# Shaping a minibinder for an IS200-like transposase domain

An arginine on one of the target's strands stands out at this site, offering a positive charge beside a patch of phenylalanine and histidine rings. The target is a transposase IS200-like domain-containing protein from the Parcubacteria group, and the binder is a 68-residue helical minibinder.

Target sequence: MPRTKPEKGKIYHIFNRGVEKRNIFISEGDRWRFLQGMYLFNNEDSTTNLLYRLEQRKGKMHFGILRDYMQREGVKRKPLVRIMADCLKHNHFHFSIEETQENGISRFMQKLGIGYTKYFNKKYERVGPLFQGKFKLVEIQSDAQLMYLIAYINAINPGQELEPELKSVAQDPEQILEFIQHYPWSTHLEYLGKRDSIIIDKGVAGELFGTPIAYRKFVEDIVKGKKSFGLSKKDFLE

Starting binder: QKSKKEKFEELKELLKKLLKKKDNTEEEFFEVFREFLDLALDFDDDDEEEFYELQDLFQKLMKKFDKK

This is the structural model for those sequences.
């Protein structure tokens, strides 16, 4: 059967891993290169030449530097998709993405995957595929599903660096909550209001949480084991 | 230890079991969600039918939770 095609206005969970569970990010620079691709390839017009020039740049990369560089080059940004959240682990990634243009996810993921594979293979002197088949795609069909996905991407998945078996309720919730505030490679800080990413557009997910304080409480309650499943008018006040 | 096929069948049965329960907990959701993601990451293009079968069951479980 043909693969179901993303539909404009729908939100998707997108994820993949390196072949044979290999690390796809070895250095901090590799993660920044992937983030640069997430920004630059999320554009209707080609930005390949701009990305190659950025690869020649020395020193650490930051969101501010990337933004300033785009402005200096006069590149008009016309995004293909709305990237709502991301997490970059050693050997895999997770995104929450809204399809905002016909074929937007397919075009974005093709540019990102091909570009990063070429970068990685050149840097580490490899050949062949980097990722385990096609990226996985799961439609998000409700507000509750979206809110739990954002909590997974932003908090639970990074928390697995400390508690590898973490599913939701942590053995040491305070240690997990402290760790994830310092994990640079998830969008937790954007949802806490502590960092301003040029890559992320929270879209409806930001509206669902409402405020950074409400978002923080939602995540804390999951990690501490204090929430009922689904959206509820009733909170635990104990 | 467990093969990809064994993990697939176990997860499928777990999802069917959770679908039959009257009430499910947030912890049960995250447990099956983690297992679904872990197994899906092991899938390649030859596993497409298995992926969609699990996804369909998972989405049915999600709809059950949303109706509370």
């Amino acid at each position: 059967m043909p693969r179901t095609k993303p539909e404009k206005g729908k939100i998707y969970h997108i994820f993949n891993r390196g072949v044979e569970k290999r690390n796809i990010f070895i250095s901090e620079g590799d993660r920044w290169r992937f983030l640069q691709g997430m920004y630059l390839f999320n554009n209707e017009d080609s930005t390949t030449n701009l990305l190659y020039r950025l690869e020649q740049r020395k020193g650490k990369m930051h969101f501010g530097i990337l933004r300033d560089y785009m402005q200096r080059e006069g590149v008009k940004r016309k995004p293909l998709v709305r990237i709502m959240a991301d997490c970059l682990k050693h050997n895999h990634f997770h995104f929450s993405i809204e399809e905002t243009q016909e074929n937007g996810i397919s075009r974005f993921m093709q540019k990102l995957g091909i570009g990063y594979t070429k970068y990685f293979n050149k840097k580490y002197e490899r050949v062949g595929p980097l990722f385990q088949g096609k990226f996985k795609l799961v439609e998000i069909q409700s507000d509750a599903q979206l809110m739990y996905l954002i909590a997974y991407i932003n908090a639970i998945n990074p928390g697995q660096e400390l508690e590898p078996e973490l599913k939701s309720v942590a053995q040491d919730p305070e240690q997990i909550l402290e760790f994830i505030q310092h994990y640079p490679w998830s969008t937790h800080l954007e949802y806490l209001g502590k960092r301003d990413s040029i890559i992320i557009d929270k879209g409806v997910a930001g509206e669902l949480f409402g405020t950074p304080i409400a978002y923080r409480k939602f995540v804390e309650d999951i990690v501490k084991g204090k929430k009922s499943f689904g959206l509820s008018k009733k909170d635990f006040l104990e | 230890q467990k093969s990809k096929k064994e993990k697939f069948e176990e997860l499928k049965e777990l999802l069917k079991k959770l679908l039959k329960k009257k009430d499910n907990t947030e912890e049960e959701f995250f447990e099956v969600f983690r297992e679904f993601l872990d197994l899906a990451l092991d899938f390649d293009d030859d596993d497409e039918e298995e992926f969609y079968e699990l996804q369909d069951l998972f989405q049915k479980l999600m709809k059950k939770f949303d109706k509370k």

That arginine, the target's Arg17, forms a salt bridge with the binder's Asp42. The binder's second helix lays Phe30, Phe33, Leu37 and Leu41 across the site, while the following loop and third helix reach the target's stretch from Lys134 to Gln145. All structures and outcomes here come from computational prediction, not measurement.

## Design 1: Glu31 to Tyr

Swapping Glu31 to Tyr is predicted to reduce affinity. On the second helix, both side chains rest against the target's Lys167, and the ring also reaches its Phe236. However, binder Phe33 and Leu37 lose touch with target His13 and His94, respectively, which may outweigh that gain. The starting binder stays.

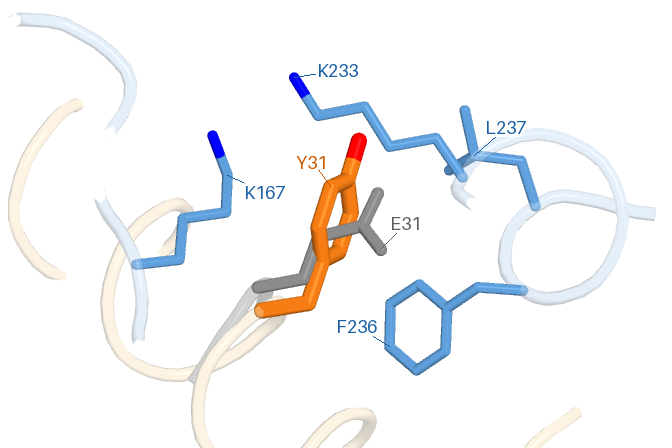
Glu31 to Tyr, with the old side chain gray, the new one orange, and target residues including Lys167 and Phe236 blue. Throughout, dashed lines are the polar contacts of just the one model drawn; only those that persist from model to model count as bonds in the text.

## Design 2: Ala40 to Gly, Met62 to Trp, Asp66 to Val

With Ala40 to Gly, Met62 to Trp and Asp66 to Val, the modelled grip is tighter than before. On the third helix, Trp62 keeps methionine's contact with the target's Gln145 and extends to its Tyr148 and Phe229. Val66 gives up a hydrogen bond to target Ser142, and Gly40 only grazes target Phe15, where alanine sat snugly.

A broad indole among aromatic neighbors is a plausible source of the gain, though no swap is isolated. All three carry forward in the best design so far.

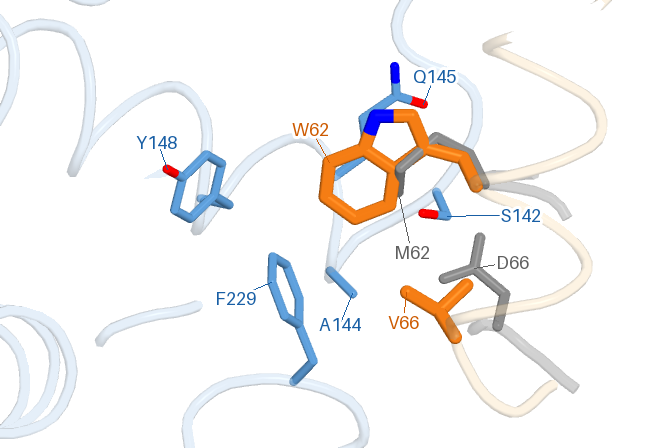
Met62 to Trp and Asp66 to Val beside target Ser142, Gln145, Tyr148 and Phe229.

## Design 3: Glu31 to Tyr

All told, Glu31 to Tyr in this new background is predicted to bind no differently. Tyrosine again takes over the contact with target Lys167, whose positive charge now lies close to binder Arg34. The histidine contacts lost in design 1 are not among the changes here, suggesting that the swap's cost depends on its surroundings. Glu31 stays.

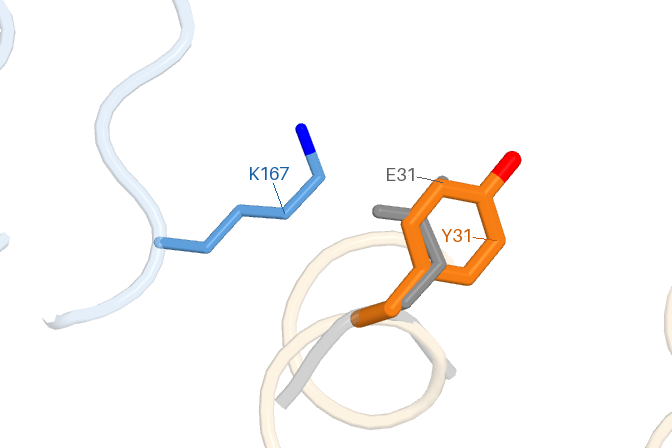
Glu31 to Tyr next to target Lys167.

## Design 4: Phe30 to Ile, Arg34 to Ser, Phe65 to Tyr

Together, Phe30 to Ile, Arg34 to Ser and Phe65 to Tyr sharply reduce predicted affinity. Arg34 hydrogen-bonds to the target's backbone at Pro164 and Leu166, whereas the much shorter serine bonds at its Lys167 instead. Ile30 still meets target Tyr148, but Tyr65 loses target Phe229.

Binder Phe33, Leu37 and Leu41 also shed contacts, so the smaller side chains may unsettle the second helix. Blame cannot be divided, and none of the swaps is kept.

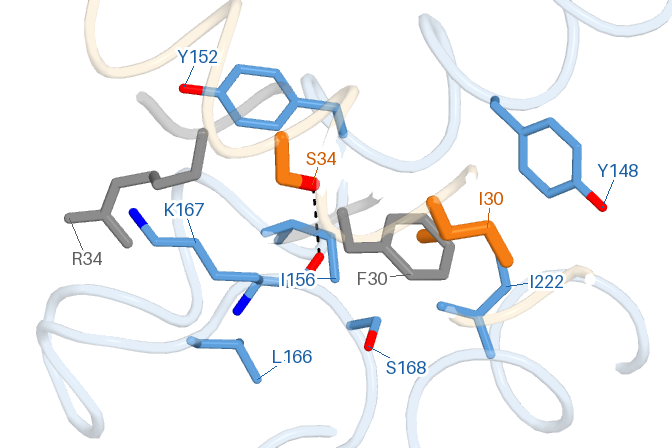
Phe30 to Ile and Arg34 to Ser among target Tyr148, Tyr152, Leu166 and Lys167.

## Design 5: Gln55 to Arg

Gln55 to Arg leaves the computed grip no tighter or looser. This third-helix position stays against the target's Val138, while its hydrogen bond moves from the target's backbone at Leu137 to that at Pro2. It looks like an even trade, and Gln55 remains.

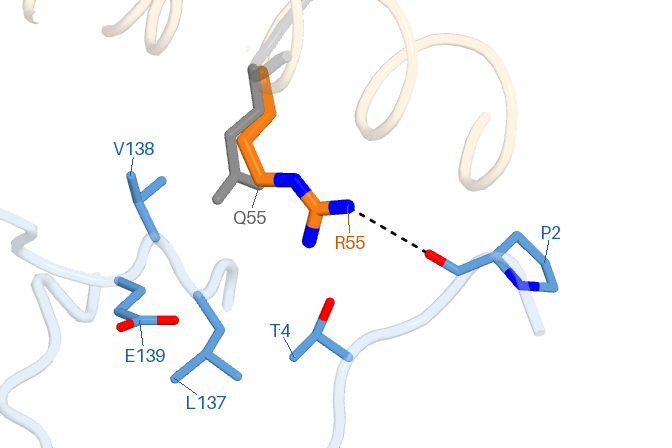
Gln55 to Arg with target Pro2, Leu137 and Val138.

## Design 6: Phe43 to Leu

Overall, the Phe43 to Leu variant is expected to bind more weakly. Either loop residue hydrogen-bonds to target Lys136 through its own backbone, so the local contacts don't explain the drop. Farther off, binder Phe30 loses target Phe229. The ring may help hold the binder's shape, and Phe43 is retained.

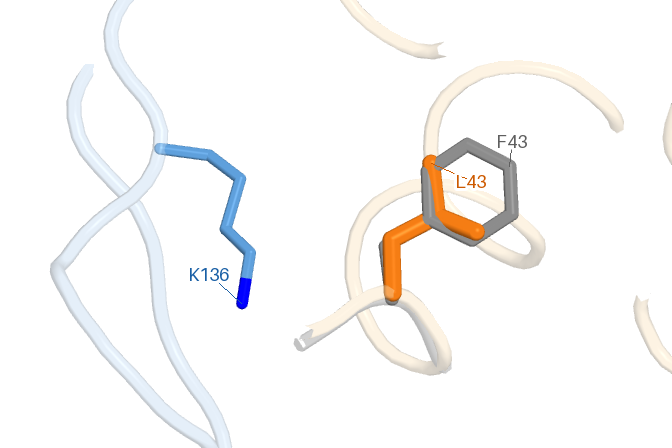
Phe43 to Leu near target Lys136.

## Design 7: Glu26 to Met, Asp45 to Ser, Glu49 to Asp

Combining Glu26 to Met, Asp45 to Ser and Glu49 to Asp lowers predicted affinity. In the loop, Asp45 nestles against the target's Gly133 and Lys134 and hydrogen-bonds to the latter's backbone, while serine makes no lasting contact. Met26 settles against target Lys227, and Asp49 brushes target Pro2. Losing the loop's foothold is a likely cause, and the set is dropped.

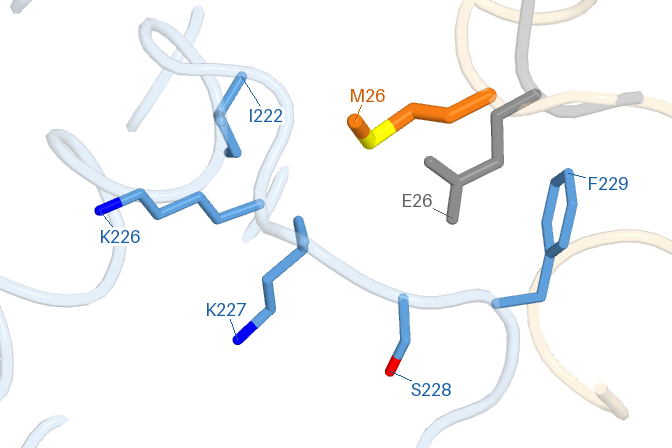
Glu26 to Met near target Lys227, Ser228 and Phe229.

## Design 8: Glu49 to Asp

With Glu49 to Asp alone, the modelled grip is about the same. Glutamate at this third-helix position has no steady partner, and aspartate only skims the target's Met1 and Pro2. That points toward Met26 or Ser45 as the trouble in design 7. Glu49 stays.

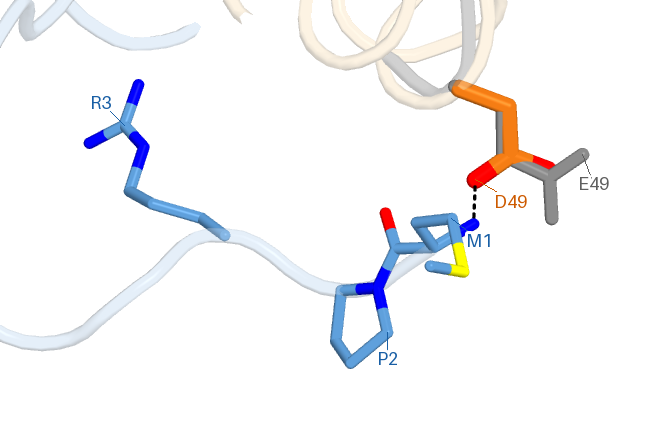
Glu49 to Asp beside target Met1, Pro2 and Arg3.

## Design 9: Gly40 to Met

On balance, the Gly40 to Met variant is predicted to bind more weakly. Methionine makes fuller contact with target Phe15, but binder Asp44 and Asp45 lose their packing against target Gln132 and Gly133. Bulk near the end of the second helix may nudge the adjoining loop away, so a new contact need not be a net gain. Gly40 is kept.

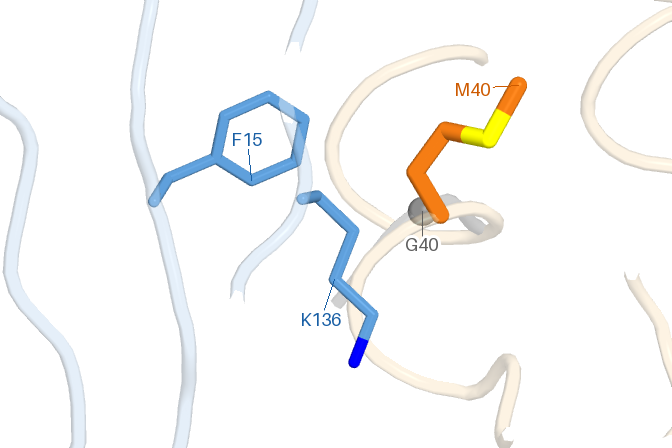
Gly40 to Met with target Phe15 and Lys136.

## Design 10: Glu31 to Gln, Glu48 to Gln, Phe65 to Tyr

The set of Glu31 to Gln, Glu48 to Gln and Phe65 to Tyr is computed to be affinity-neutral. Gln31 still meets target Lys167 and Tyr65 still meets target Phe229, while Gln48 loses glutamate's hydrogen bond to the backbone of target Arg3. Tolerance of Tyr65 here casts suspicion on Ile30 and Ser34 in design 4. Nothing carries forward.

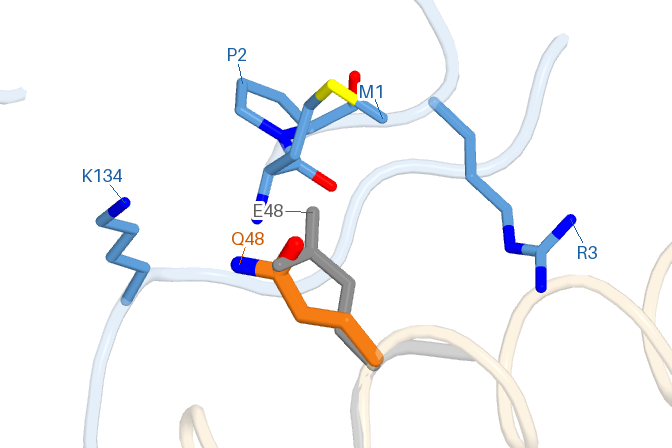
Glu48 to Gln near target Met1, Pro2, Arg3 and Lys134.

## Design 11: Glu49 to Ser

After Glu49 to Ser, the predicted grip is neither tighter nor looser. Neither side chain holds on to the target, which probably explains the indifference. Binder Glu26 picks up target Ser228 without evident benefit, and the best design so far stands.

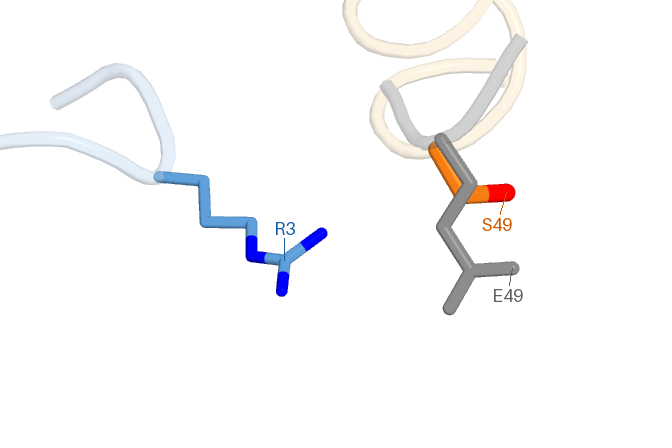
Glu49 to Ser near target Arg3.

## Design 12: Leu41 to Tyr

All told, the Leu41 to Tyr variant is predicted to bind far more weakly. Leucine fits among the target's Phe15, Asn16, Arg17 and His92, with its backbone hydrogen-bonded to that arginine. Tyrosine gains hydrogen bonds to target His92 and His94 but loses the backbone bond and the Asn16 contact.

Binder Asp44 and Asp45 also lose packing, as in design 9. The larger ring probably keeps this end of the helix from seating properly. Leu41 stays.

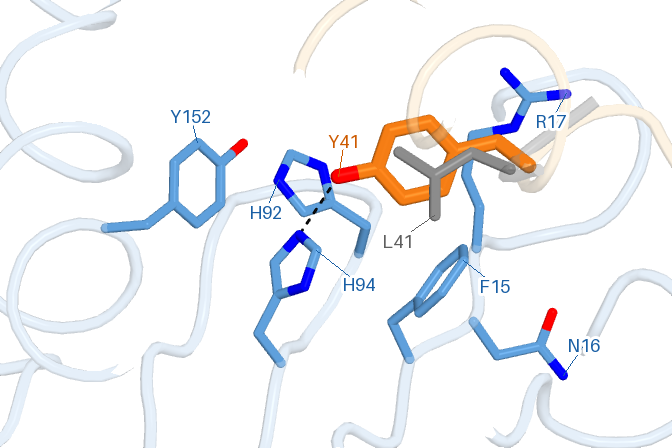
Leu41 to Tyr among target Phe15, Asn16, Arg17, His92 and His94.

## Design 13: Tyr52 to Glu

Tyr52 to Glu is an affinity-neutral swap in the modelled complex. Both side chains lie against target Arg3 from the third helix, so a ring seems unnecessary there. The new negative charge forms no salt bridge with that arginine, and the swap is not adopted.

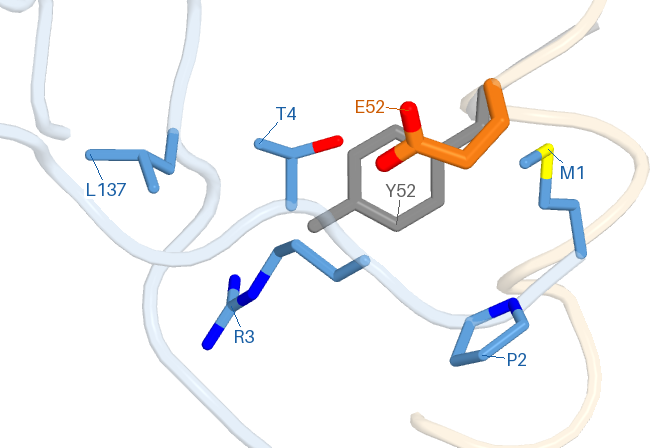
Tyr52 to Glu beside target Pro2, Arg3 and Thr4.

## Design 14: Glu31 to Trp, Tyr52 to Leu, Val66 to Leu

With Glu31 to Trp, Tyr52 to Leu and Val66 to Leu, the expected grip is essentially unchanged. Trp31 and Leu52 inherit the contacts with target Lys167 and Arg3, and Leu66 sits more fully against target Ala144 and Phe229 than valine does. Extra hydrophobic surface here seems to buy little, though opposing effects could cancel. The set is left behind.

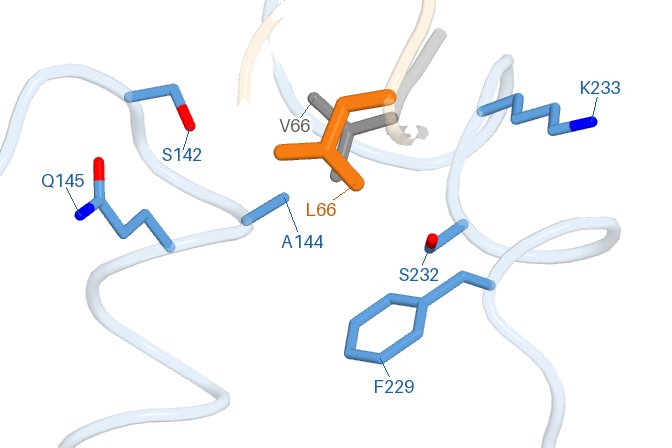
Val66 to Leu with target Ser142, Ala144 and Phe229.

## Design 15: Asn24 to Val

Overall, the Asn24 to Val variant is predicted to bind more strongly. Neither residue, in the loop before the second helix, makes steady contact with the target. Nearby, binder Glu26 regains packing and a hydrogen bond with target Tyr148, and binder Glu27 meets target Val169.

Meanwhile, binder Phe30 and Phe65 leave target Phe229, and binder Trp62 leaves target Tyr148. The benefit looks indirect, perhaps because branched valine changes how the loop positions the helix. Val24 joins the best design so far.

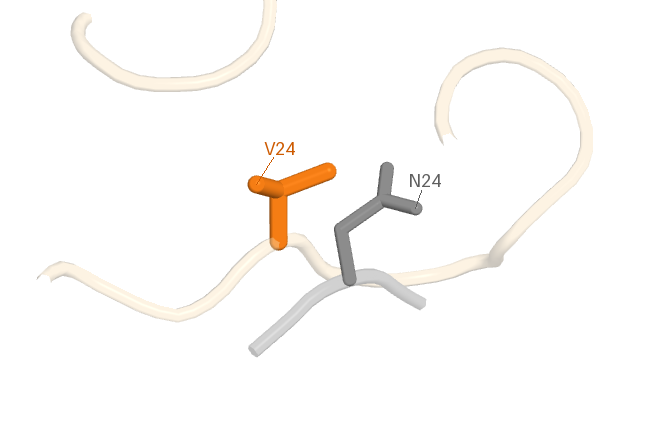
Asn24 to Val, with no target residue close enough to draw.

## Design 16: Glu31 to Lys, Gln59 to Asn, Trp62 to Met

Making Glu31 to Lys, Gln59 to Asn and Trp62 to Met together reduces computed affinity. The shorter Asn59 loses glutamine's hydrogen bonds to the target's Glu139 backbone and its Gln145. Met62 still touches target Gln145 but no longer reaches target Ile140, and Lys31 puts a positive side chain against target Lys167. Any of these could contribute, and none is kept.

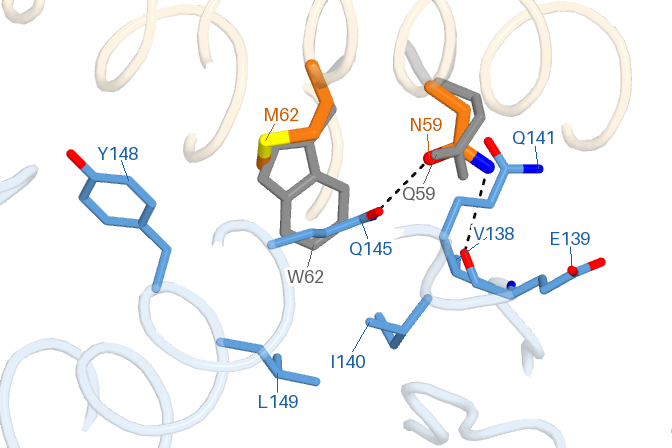
Gln59 to Asn and Trp62 to Met beside target Glu139, Ile140, Gln141 and Gln145.

## What this target wants from a binder

The best design overall is design 15, which carries Asn24 to Val, Ala40 to Gly, Met62 to Trp and Asp66 to Val. It is predicted to bind more strongly than the starting binder, with a confidently modelled interface.

Final binder: QKSKKEKFEELKELLKKLLKKKDVTEEEFFEVFREFLDLGLDFDDDDEEEFYELQDLFQKLWKKFVKK

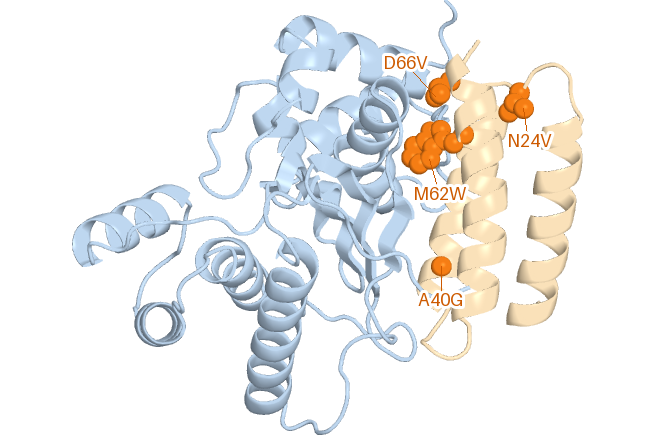
The whole final complex, with the target pale blue, the binder pale orange, and side chains that differ from the start as orange spheres.

The predictions favor a hydrophobic face on the second helix, with Phe30, Phe33, Leu37 and Leu41 covering the target's aromatic patch. The clearest single preference is leucine over tyrosine at position 41. Position 40 does better small, and position 43 prefers phenylalanine to leucine. Phe30 and Arg34 look worth preserving, although they are only changed together.

Around that face, the predictions favor polar side chains that reach the target's backbone, as Arg34, Asp45 and Gln59 do, along with a large aromatic at position 62. That evidence comes from grouped swaps. Valine at position 24 helps without a contact of its own.

Binder positions 49, 52 and 55 tolerate the swaps tried, and replacing Glu31 brings no predicted gain. The main things to avoid are crowding positions 40 and 41 and shortening the side chains that hydrogen-bond to the target's backbone.